# Substitutions in a minibinder against a recombinase

The target is a recombinase, or possibly one domain of it, with this sequence: MTLHNSTGKATKAQQARFERIKEIGCICCLKTLYVYEPPEIHHITDCGRRRGHDYTIGLCPWHHRGVSILPVQMAELAMGPSLARGAKPFRAHWGTDDELLAEQNRLIGVAA

The 85-residue minibinder starts as: NESFEERLARILEKDKEKYAQMSPKALKLAIELAEDIAETGTTELTEEQSKQLEEIFEEISSKDRALVALLVEDFLRDQRRIANQ

Here is the predicted structure of the unmutated complex.
């Protein structure tokens, strides 16, 4: 068994990637809402394992973890589905992992 | 002690570019929601409140809906900050 590169140390280039993701904001908030919200780094998984530090997107606490200071009903109505509240409806609304990764890479200026 | 209006003005000024995008209707809604939620301490909406909110949200753009949520969030975080001092 080997660890993915993303589960341990990030290279300098990968650390720069994270900084650019944080500068861009939550991809869901940008995609349909055109507003900046500070994101968390979400590592895309394959079969329950992280794919690596290059397979990361920025999601705010609501879109990532379903965490909001707002009543949940208001958050869902205003901001759309959260990944933590169901991956299937999240992907149906916002896009697949690969689609979101491609959009994240486009926003930070990285080829797929 | 700051009044509600003073706190709102400070919050709006802190992120002026973002909140300048709100329509007057959305801004009024956000102010009313922030005040009501803060006063009641509500963490869950009643069925009737949820239905009313959904109907009102249908009358504003999706961008305005998000901005309403963000402004209410900012106000509630500020309230929590003050309560913890």
């Amino acid at each position: 068994m080997t660890l993915h590169n993303s589960t341990g140390k990030a290279t300098k280039a990968q650390q720069a990637r994270f900084e650019r993701i944080k500068e861009i904001g939550c991809i869901c908030c940008l995609k349909t809402l055109y507003v900046y919200e500070p994101p968390e780094i979400h590592h895309i998984t394959d079969c329950g394992r992280r794919r690596g530090h290059d397979y990361t997107i920025g999601l705010c606490p609501w879109h990532h973890r379903g965490v909001s200071i707002l009543p949940v009903q208001m958050a869902e109505l205003a901001m759309g589905p959260s990944l933590a509240r169901g991956a299937k409806p999240f992907r149906a609304h916002w896009g697949t992992d690969d689609e979101l990764l491609a959009e994240q890479n486009r926003l930070i200026g990285v080829a797929a | 002690n700051e009044s509600f209006e003073e706190r709102l003005a400070r919050i709006l000024e802190k992120d002026k570019e973002k909140y300048a995008q709100m329509s007057p209707k959305a801004l009024k809604l956000a102010i009313e929601l922030a005040e009501d939620i803060a006063e009641t301490g509500t963490t869950e909406l009643t069925e009737e409140q949820s239905k009313q909110l959904e109907e009102i949200f249908e009358e504003i753009s999706s961008k305005d809906r998000a901005l309403v949520a963000l402004l209410v969030e900012d106000f509630l975080r500020d309230q929590r900050r003050i309560a913890n001092q």

All structures and outcomes below come from a structural model, so they are plausible predictions that no measurement has verified.

1. What does Q21K/E55K/L70H do to the starting binder? Predicted affinity is higher, and this design becomes the baseline. In the binder's helix 5, Leu70 only packs against the target's Glu37. His70 keeps that contact, adds a hydrogen bond to it and also lies against the target's Leu33. A ring with polar nitrogens plausibly suits a spot where an acid neighbors a hydrophobic side chain. Binder positions 21 and 55 have no lasting target contact before or after, while its Lys18 loses a salt bridge to Glu37 and its Arg77 loosens from the target's Ile69. Histidine is the likeliest contributor, but the three substitutions arrive together.

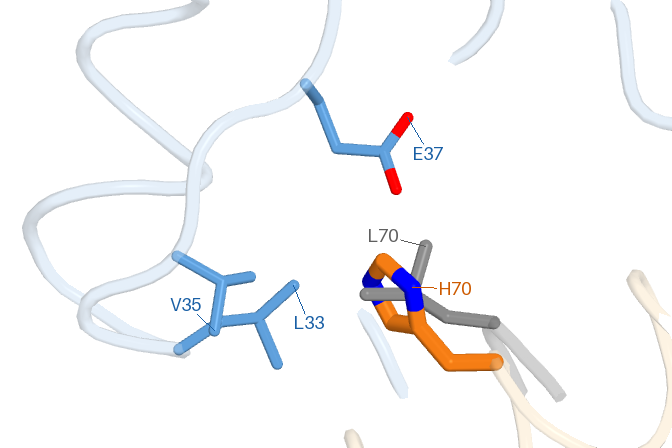
L70H beside the target's Leu33, Val35 and Glu37, with the old side chain in gray, the new one in orange and target residues in blue. In every panel, a dashed line is a polar contact in that particular model; only those that persist from model to model count as bonds in the text.

2. How does A66Y, also in helix 5, fare? The calculation sees essentially no difference, and the baseline stays. The binder's Ala66 rests on the target's Leu33, whereas tyrosine spreads across Cys29, Thr32, Leu33, His63 and Met79. The binder's Leu67 also picks up Leu33. Evidently an aromatic ring can fit here, but covering more of the target brings no predicted gain.

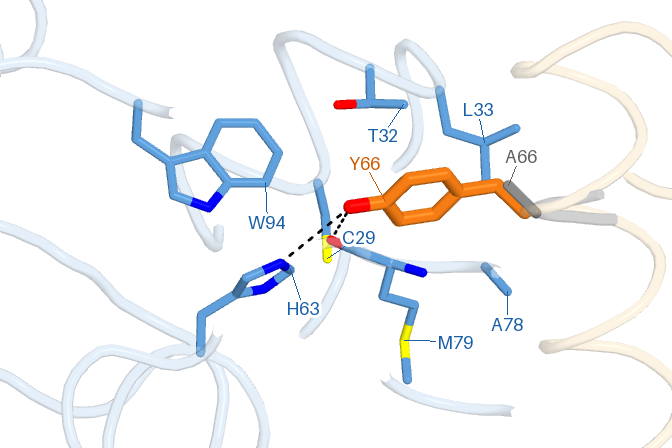
A66Y with nearby target residues, including Cys29, Thr32, Leu33, His63 and Met79.

3. What happens when E73D shortens an acidic side chain in helix 5? The modelled interface deteriorates sharply, leaving no reliable placement for the binder. Its Glu73 packs against the target's Ile69 and Leu70, despite lying near the like charge of Glu37. Aspartate keeps the charge with one methylene fewer, so it may lack the reach for that packing. It is also a poorer helix former.

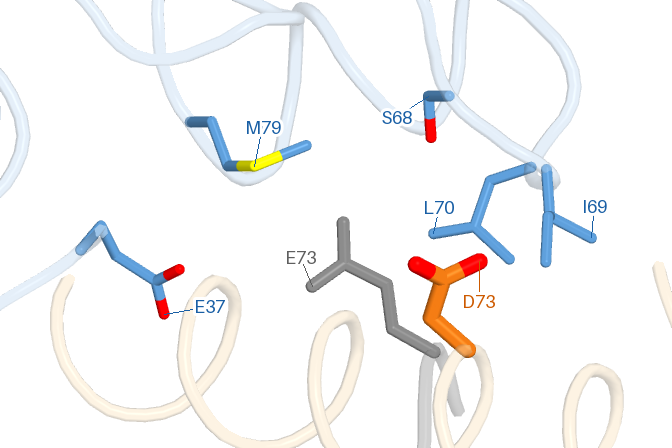
E73D near the target's Glu37, Ser68, Ile69 and Leu70.

4. What is the effect of E44A/H70L/R77N? It is expected to hurt considerably. Returning binder position 70 to leucine keeps packing on the target's Glu37 but gives up the hydrogen bond and the Leu33 contact. Ala44, in a binder loop, loses glutamate's faint contact with the target's Pro71 and Gln73, and Asn77 grazes Ile69 much as arginine does. The binder shifts, regaining its Lys18 salt bridge but losing its hold on Pro71 and the Gln73 backbone. This fits a useful role for His70, without separating it from the other substitutions.

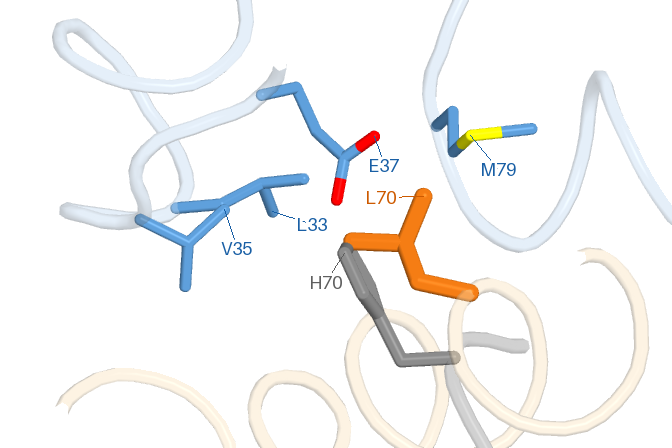
H70L beside the target's Leu33, Val35 and Glu37.

5. How does the calculation treat E44Q/R65N/A69L? It strongly disfavors the combination and finds no dependable binding geometry. All three original binder residues touch the target only lightly: Glu44 at Pro71 and Gln73, Arg65 at Ala78, and Ala69 at Leu70, Met74 and Ala78. Light contact need not mean spare room, and leucine at 69 might crowd the target against helix 5. That remains a guess, with no structure to check it against.

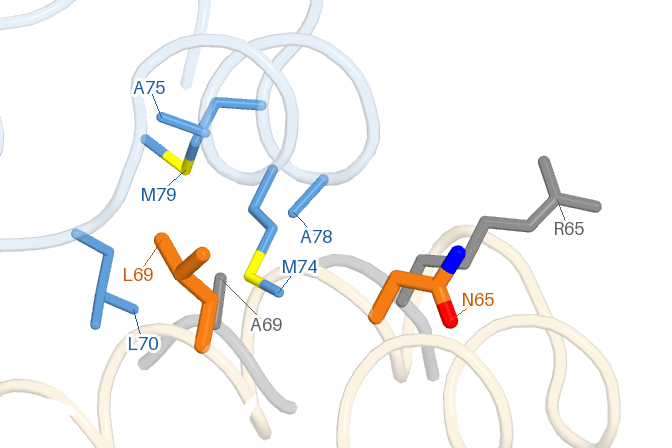
A69L and R65N near the target's Leu70, Met74, Ala78 and Met79.

6. What comes of K63I, toward the start of helix 5? The modelled interface improves, and the substitution joins the baseline. The binder's Lys63 has no persistent target contact, while isoleucine just brushes the target's Thr32 and Leu33. The binder also repositions. Its Lys18 again forms a salt bridge with the target's Glu37, its Asp15 comes near that same acid, and its Lys21 packs on Val35. Meanwhile, its Ile37 and Leu45 leave the target's Pro71, and Leu45 loses its backbone hydrogen bond to Gln73. A hydrophobic residue may suit the edge of the Leu33 patch, though the repositioning could matter more than so light a touch.

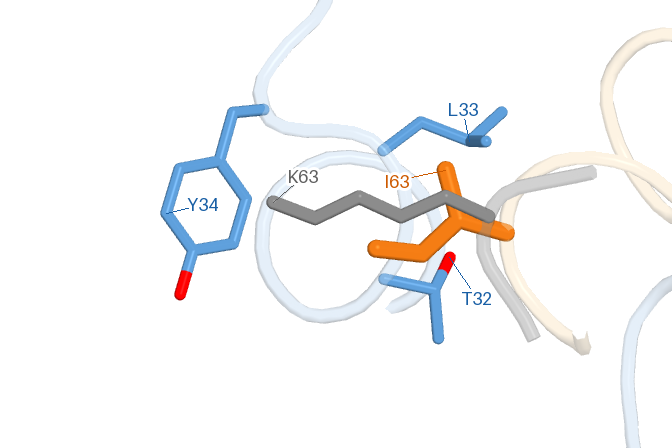
K63I beside the target's Thr32, Leu33 and Tyr34.

7. Where does A66R/L76V/R77Y leave the design? Predicted affinity is far lower, and the model cannot place the binder with confidence. In the baseline, the binder's Ala66 sits on the target's Leu33, its Leu76 packs on Ile69, and its Arg77 skims Ile69. Arginine would bring charge to a largely hydrophobic patch, while valine shortens a packing side chain and is less comfortable in a helix. Either could contribute, as could the tyrosine.

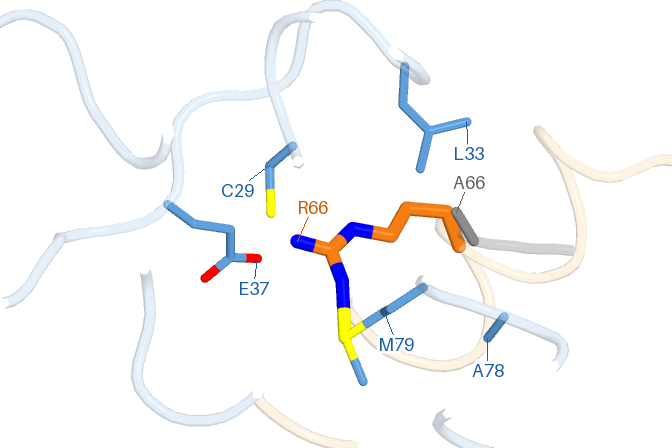
A66R near the target's Cys29, Leu33, Glu37, Ala78 and Met79.

8. What about a modest enlargement, A66V? The calculation disfavors it. Valine packs on the target's Leu33 just as alanine does, but the binder's Leu67 loses Leu33 and its Lys21 loses Val35. New contacts from binder Leu45 to target Pro71, and from binder Val72 to target Leu70, apparently do not compensate. Since the larger tyrosine is tolerated on an earlier baseline, shape seems a better explanation than size: valine branches right beside the backbone.

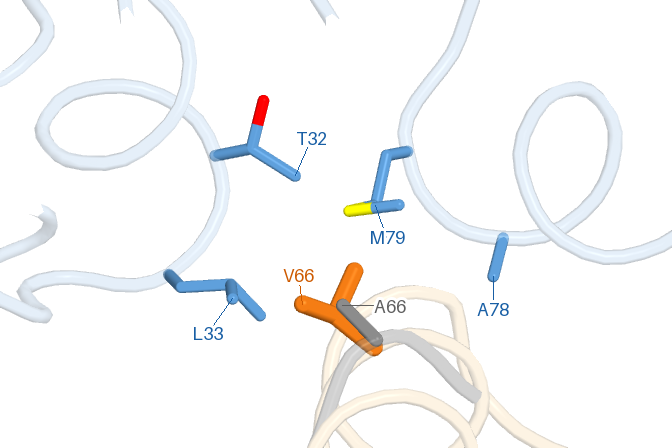
A66V among the target's Thr32, Leu33, Ala78 and Met79.

9. Does adding a hydroxyl in helix 4 with F57Y change anything? Predicted affinity holds about level, so phenylalanine stays. Both rings pack against the target's Met74, Leu77 and Ala78. Tyrosine adds a hydrogen bond to the Met74 backbone, and the binder's Leu45 gains contact with the target's Pro71. The shared aromatic packing probably matters most, and the new bond may only repay the cost of taking a hydroxyl out of water.

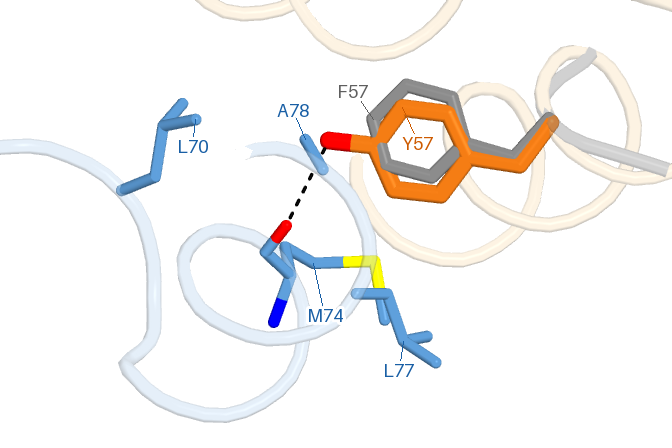
F57Y against the target's Met74, Leu77 and Ala78.

10. What follows from S61N, in the binder loop between helices 4 and 5? It is expected neither to help nor to hurt, and is not carried forward. Neither serine nor asparagine makes a sustained contact with the target. Exchanging small polar residues away from the interface plausibly leaves binding undisturbed.

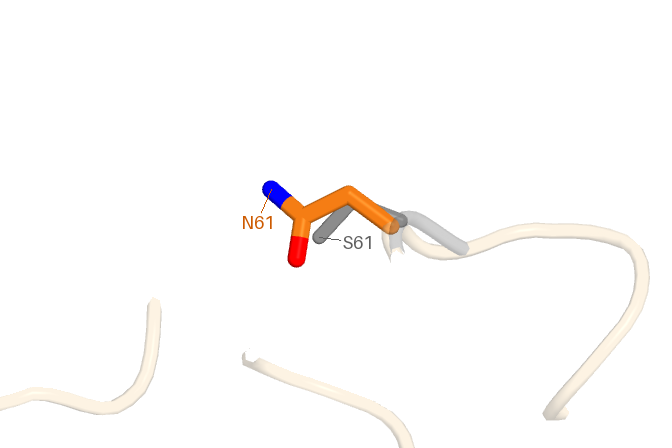
S61N, with no target residue close enough to be drawn.

11. How does L53K/R65L/E73Q compare with the baseline? The modelled interface deteriorates badly. In the binder's helix 4, Leu53 packs on the target's Leu70 and Met74, and lysine keeps neither contact. Leu65 packs on the target's Leu70, where arginine only grazes Ala78. The binder's Glu73, which in this baseline hydrogen bonds to the target's Ser68 and packs on Ile69 and Leu70, gives way to a glutamine that merely brushes Glu37 and Pro61. The whole binder moves, with its Phe57 picking up the target's Leu70 and Pro71. Losing the Glu73 contacts is a reasonable suspect, but no substitution is isolated.

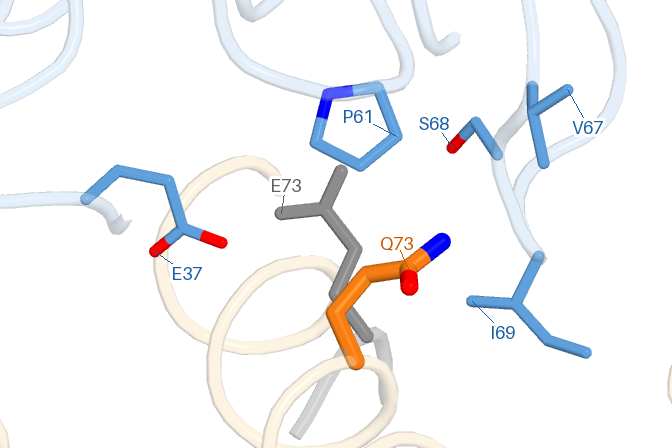
E73Q, with the old binder laid onto the new pose, near the target's Glu37, Pro61, Ser68 and Ile69.

12. What does removing a charge from helix 4 with E54Q do? Predicted affinity is lower. Glutamate and glutamine at this binder position both pack against the target's Met74, so the contacts do not explain the loss. The charge might support the binder's own helix or its overall electrostatics.

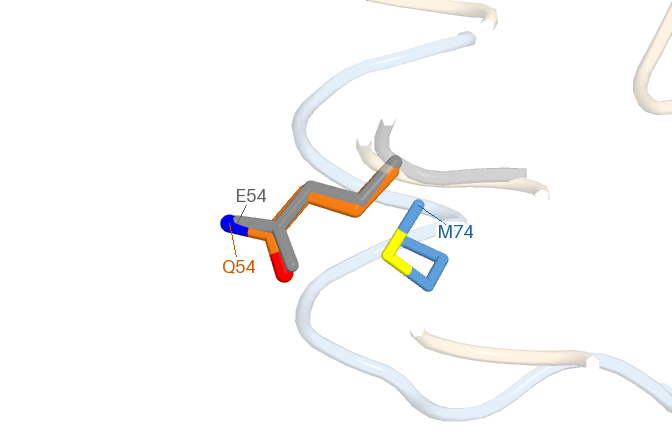
E54Q beside the target's Met74.

13. How is R80Y, near the end of helix 5, received? The calculation disfavors it heavily. The binder's Arg80 packs on the target's Ile69, and tyrosine has no stable contact with the target at all. Arginine's long, flexible chain can lie along a hydrophobic residue while its charged tip stays in water. A rigid ring may be unable to follow that path.

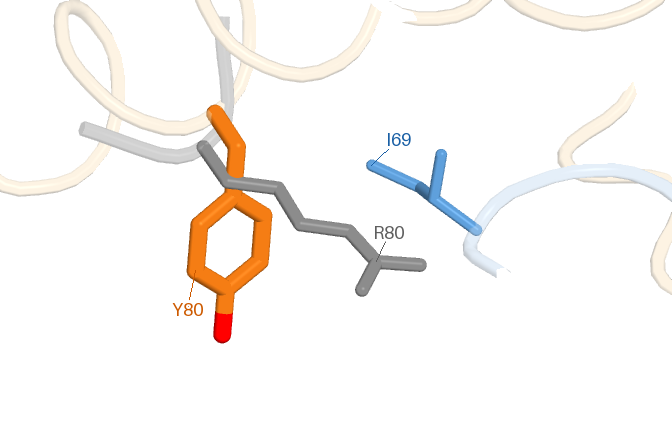
R80Y near the target's Ile69.

14. What happens with T43F, which puts an aromatic ring in a binder loop? It is expected to hurt a great deal. Thr43 only skims the target's Ile69, whereas phenylalanine packs on Leu70, Pro71 and Met74. Several neighboring contacts appear too, including binder Glu54 on target Leu77. Across the interface, however, the binder's Lys18 loses its salt bridge to Glu37 and its Lys21 leaves Val35. The ring may gain local packing at the expense of how the whole binder sits.

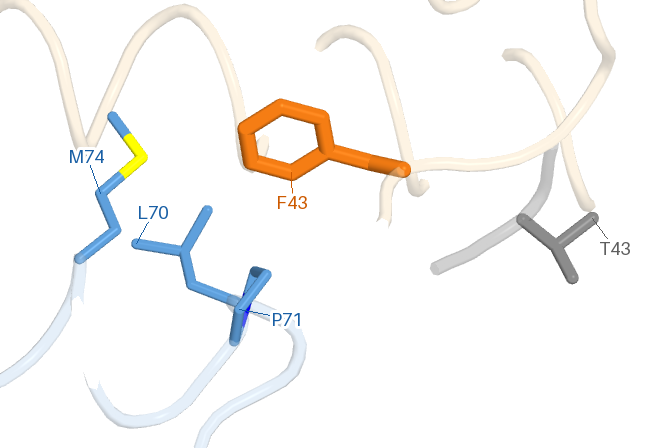
T43F, with the old binder laid onto the new pose, beside the target's Leu70, Pro71 and Met74.

15. What is the outcome of K18R/E54I/A69L? Predicted affinity falls steeply, and no trustworthy complex emerges. Lys18, in the binder's helix 2, normally packs on the target's Val35 and pairs with Glu37. The binder's Glu54 packs on Met74, and its Ala69 lies lightly against the target's Leu70 and Ala78. Arginine preserves the positive charge, but isoleucine removes an acid whose loss is already disfavored in design 12. A69L also features in design 5, which makes it suspect, although it is never tested alone.

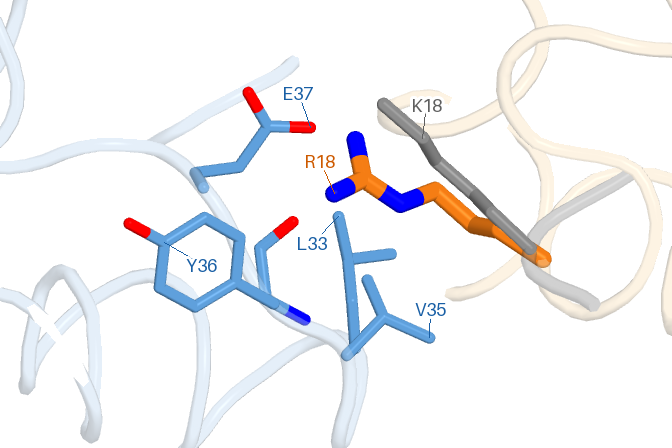
K18R, with the variant laid onto the earlier design's pose, near the target's Leu33, Val35, Tyr36 and Glu37.

16. How does a hydrophobic replacement in helix 5, E73L, perform? The modelled interface deteriorates. Leucine retains glutamate's packing on the target's Ile69 and Leu70 but cannot hydrogen bond to Ser68. The binder shifts, recovering contacts with the target's Pro71 and Gln73 while its Lys18 salt bridge and Lys21 packing disappear. The loss is smaller than with aspartate on an earlier baseline. Together, the results suggest that position 73 needs both enough chain to pack and a hydrogen-bonding tip at the right distance.

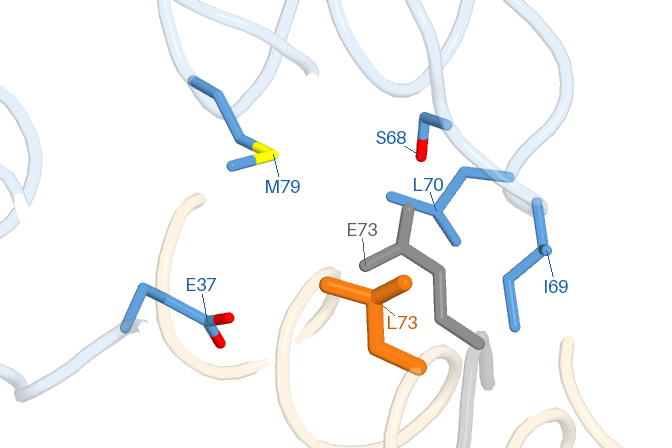
E73L near the target's Glu37, Ser68, Ile69 and Leu70.

17. What does L53R do in helix 4? The calculation favors it, and it becomes the baseline. The binder's Leu53 packs on the target's Leu70 and Met74, yet arginine makes no lasting target contact. Instead the binder resettles: its Thr43 hydrogen bonds to the backbone of the target's Ile69, its Ile37 packs on Ile69, and its Lys18 packs on Tyr34. The Lys18 salt bridge and Lys21 packing go, as does the binder Asp15's unfavorable approach to Glu37. The benefit seems indirect, coming from the new fit. Lysine gives up the same leucine contacts in design 11, so that loss alone is unlikely to explain the result there.

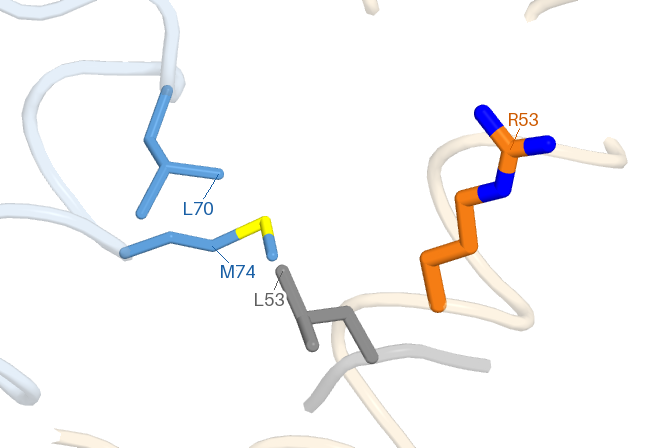
L53R near the target's Leu70 and Met74.

18. How does A66L fare in helix 5? It is expected to hurt severely, with no credible placement of the binder. The binder's Ala66 still rests on the target's Leu33, and leucine might seem a natural hydrophobic partner. With valine also disfavored and tyrosine neutral, the site may accept a methyl group or a flat ring more readily than a branched aliphatic chain. Those comparisons involve different baselines, so the inference is tentative.

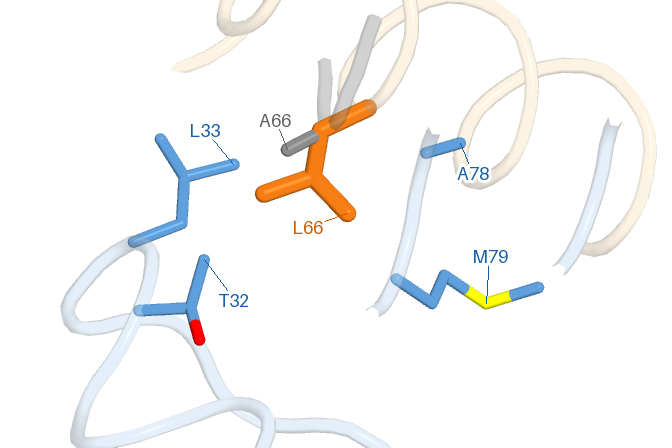
A66L among the target's Thr32, Leu33, Ala78 and Met79.

The best design overall is design 17, which carries Q21K/L53R/E55K/K63I/L70H. Its predicted affinity is far higher than that of the starting binder, and its interface is modelled with confidence.

Its sequence is: NESFEERLARILEKDKEKYAKMSPKALKLAIELAEDIAETGTTELTEEQSKQREKIFEEISSIDRALVAHLVEDFLRDQRRIANQ

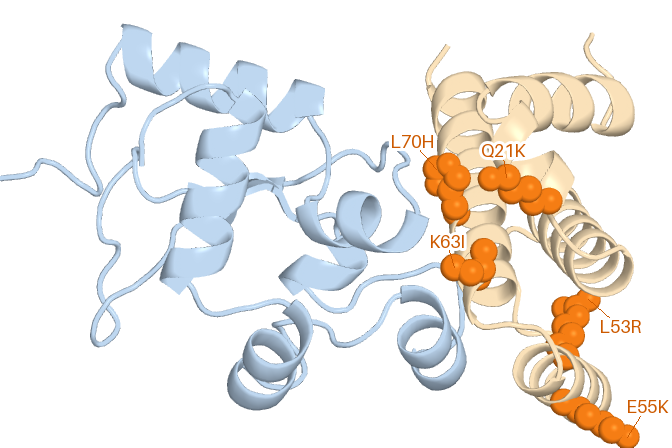
The final complex, with the target in pale blue, the binder in pale orange and the side chains that differ from the start as orange spheres.

The predictions favor a binder whose helix 5 bridges the target's Leu33, Glu37 and Ile69. Histidine at binder position 70 packs on Leu33 and Val35 and hydrogen bonds to Glu37, which also forms a salt bridge with the binder's Arg77. Glutamate at 73 has the length and polarity to bond with the target's Ser68 and Ile69 backbone. The binder's Ile37, Thr43 and Leu76 gather around Ile69, while its Ala66 and Leu67 cover Leu33 and its Lys18 lies on Tyr34 and Val35. Against the target's Met74, Leu77 and Ala78, the calculation is content with an aromatic ring at binder position 57 and prefers glutamate to glutamine at 54. It also favors the binder's Ile63 and Arg53, apparently for their effect on the overall fit, and Arg80 over tyrosine, although none is a firm contact in the final model.

On the binder, the predictions argue against valine or leucine at 66, aspartate or leucine at 73, phenylalanine at 43 and, less certainly, enlarging Ala69. Extra contact alone is a poor guide on this target, where the favored side chains are those that let the whole binder sit well.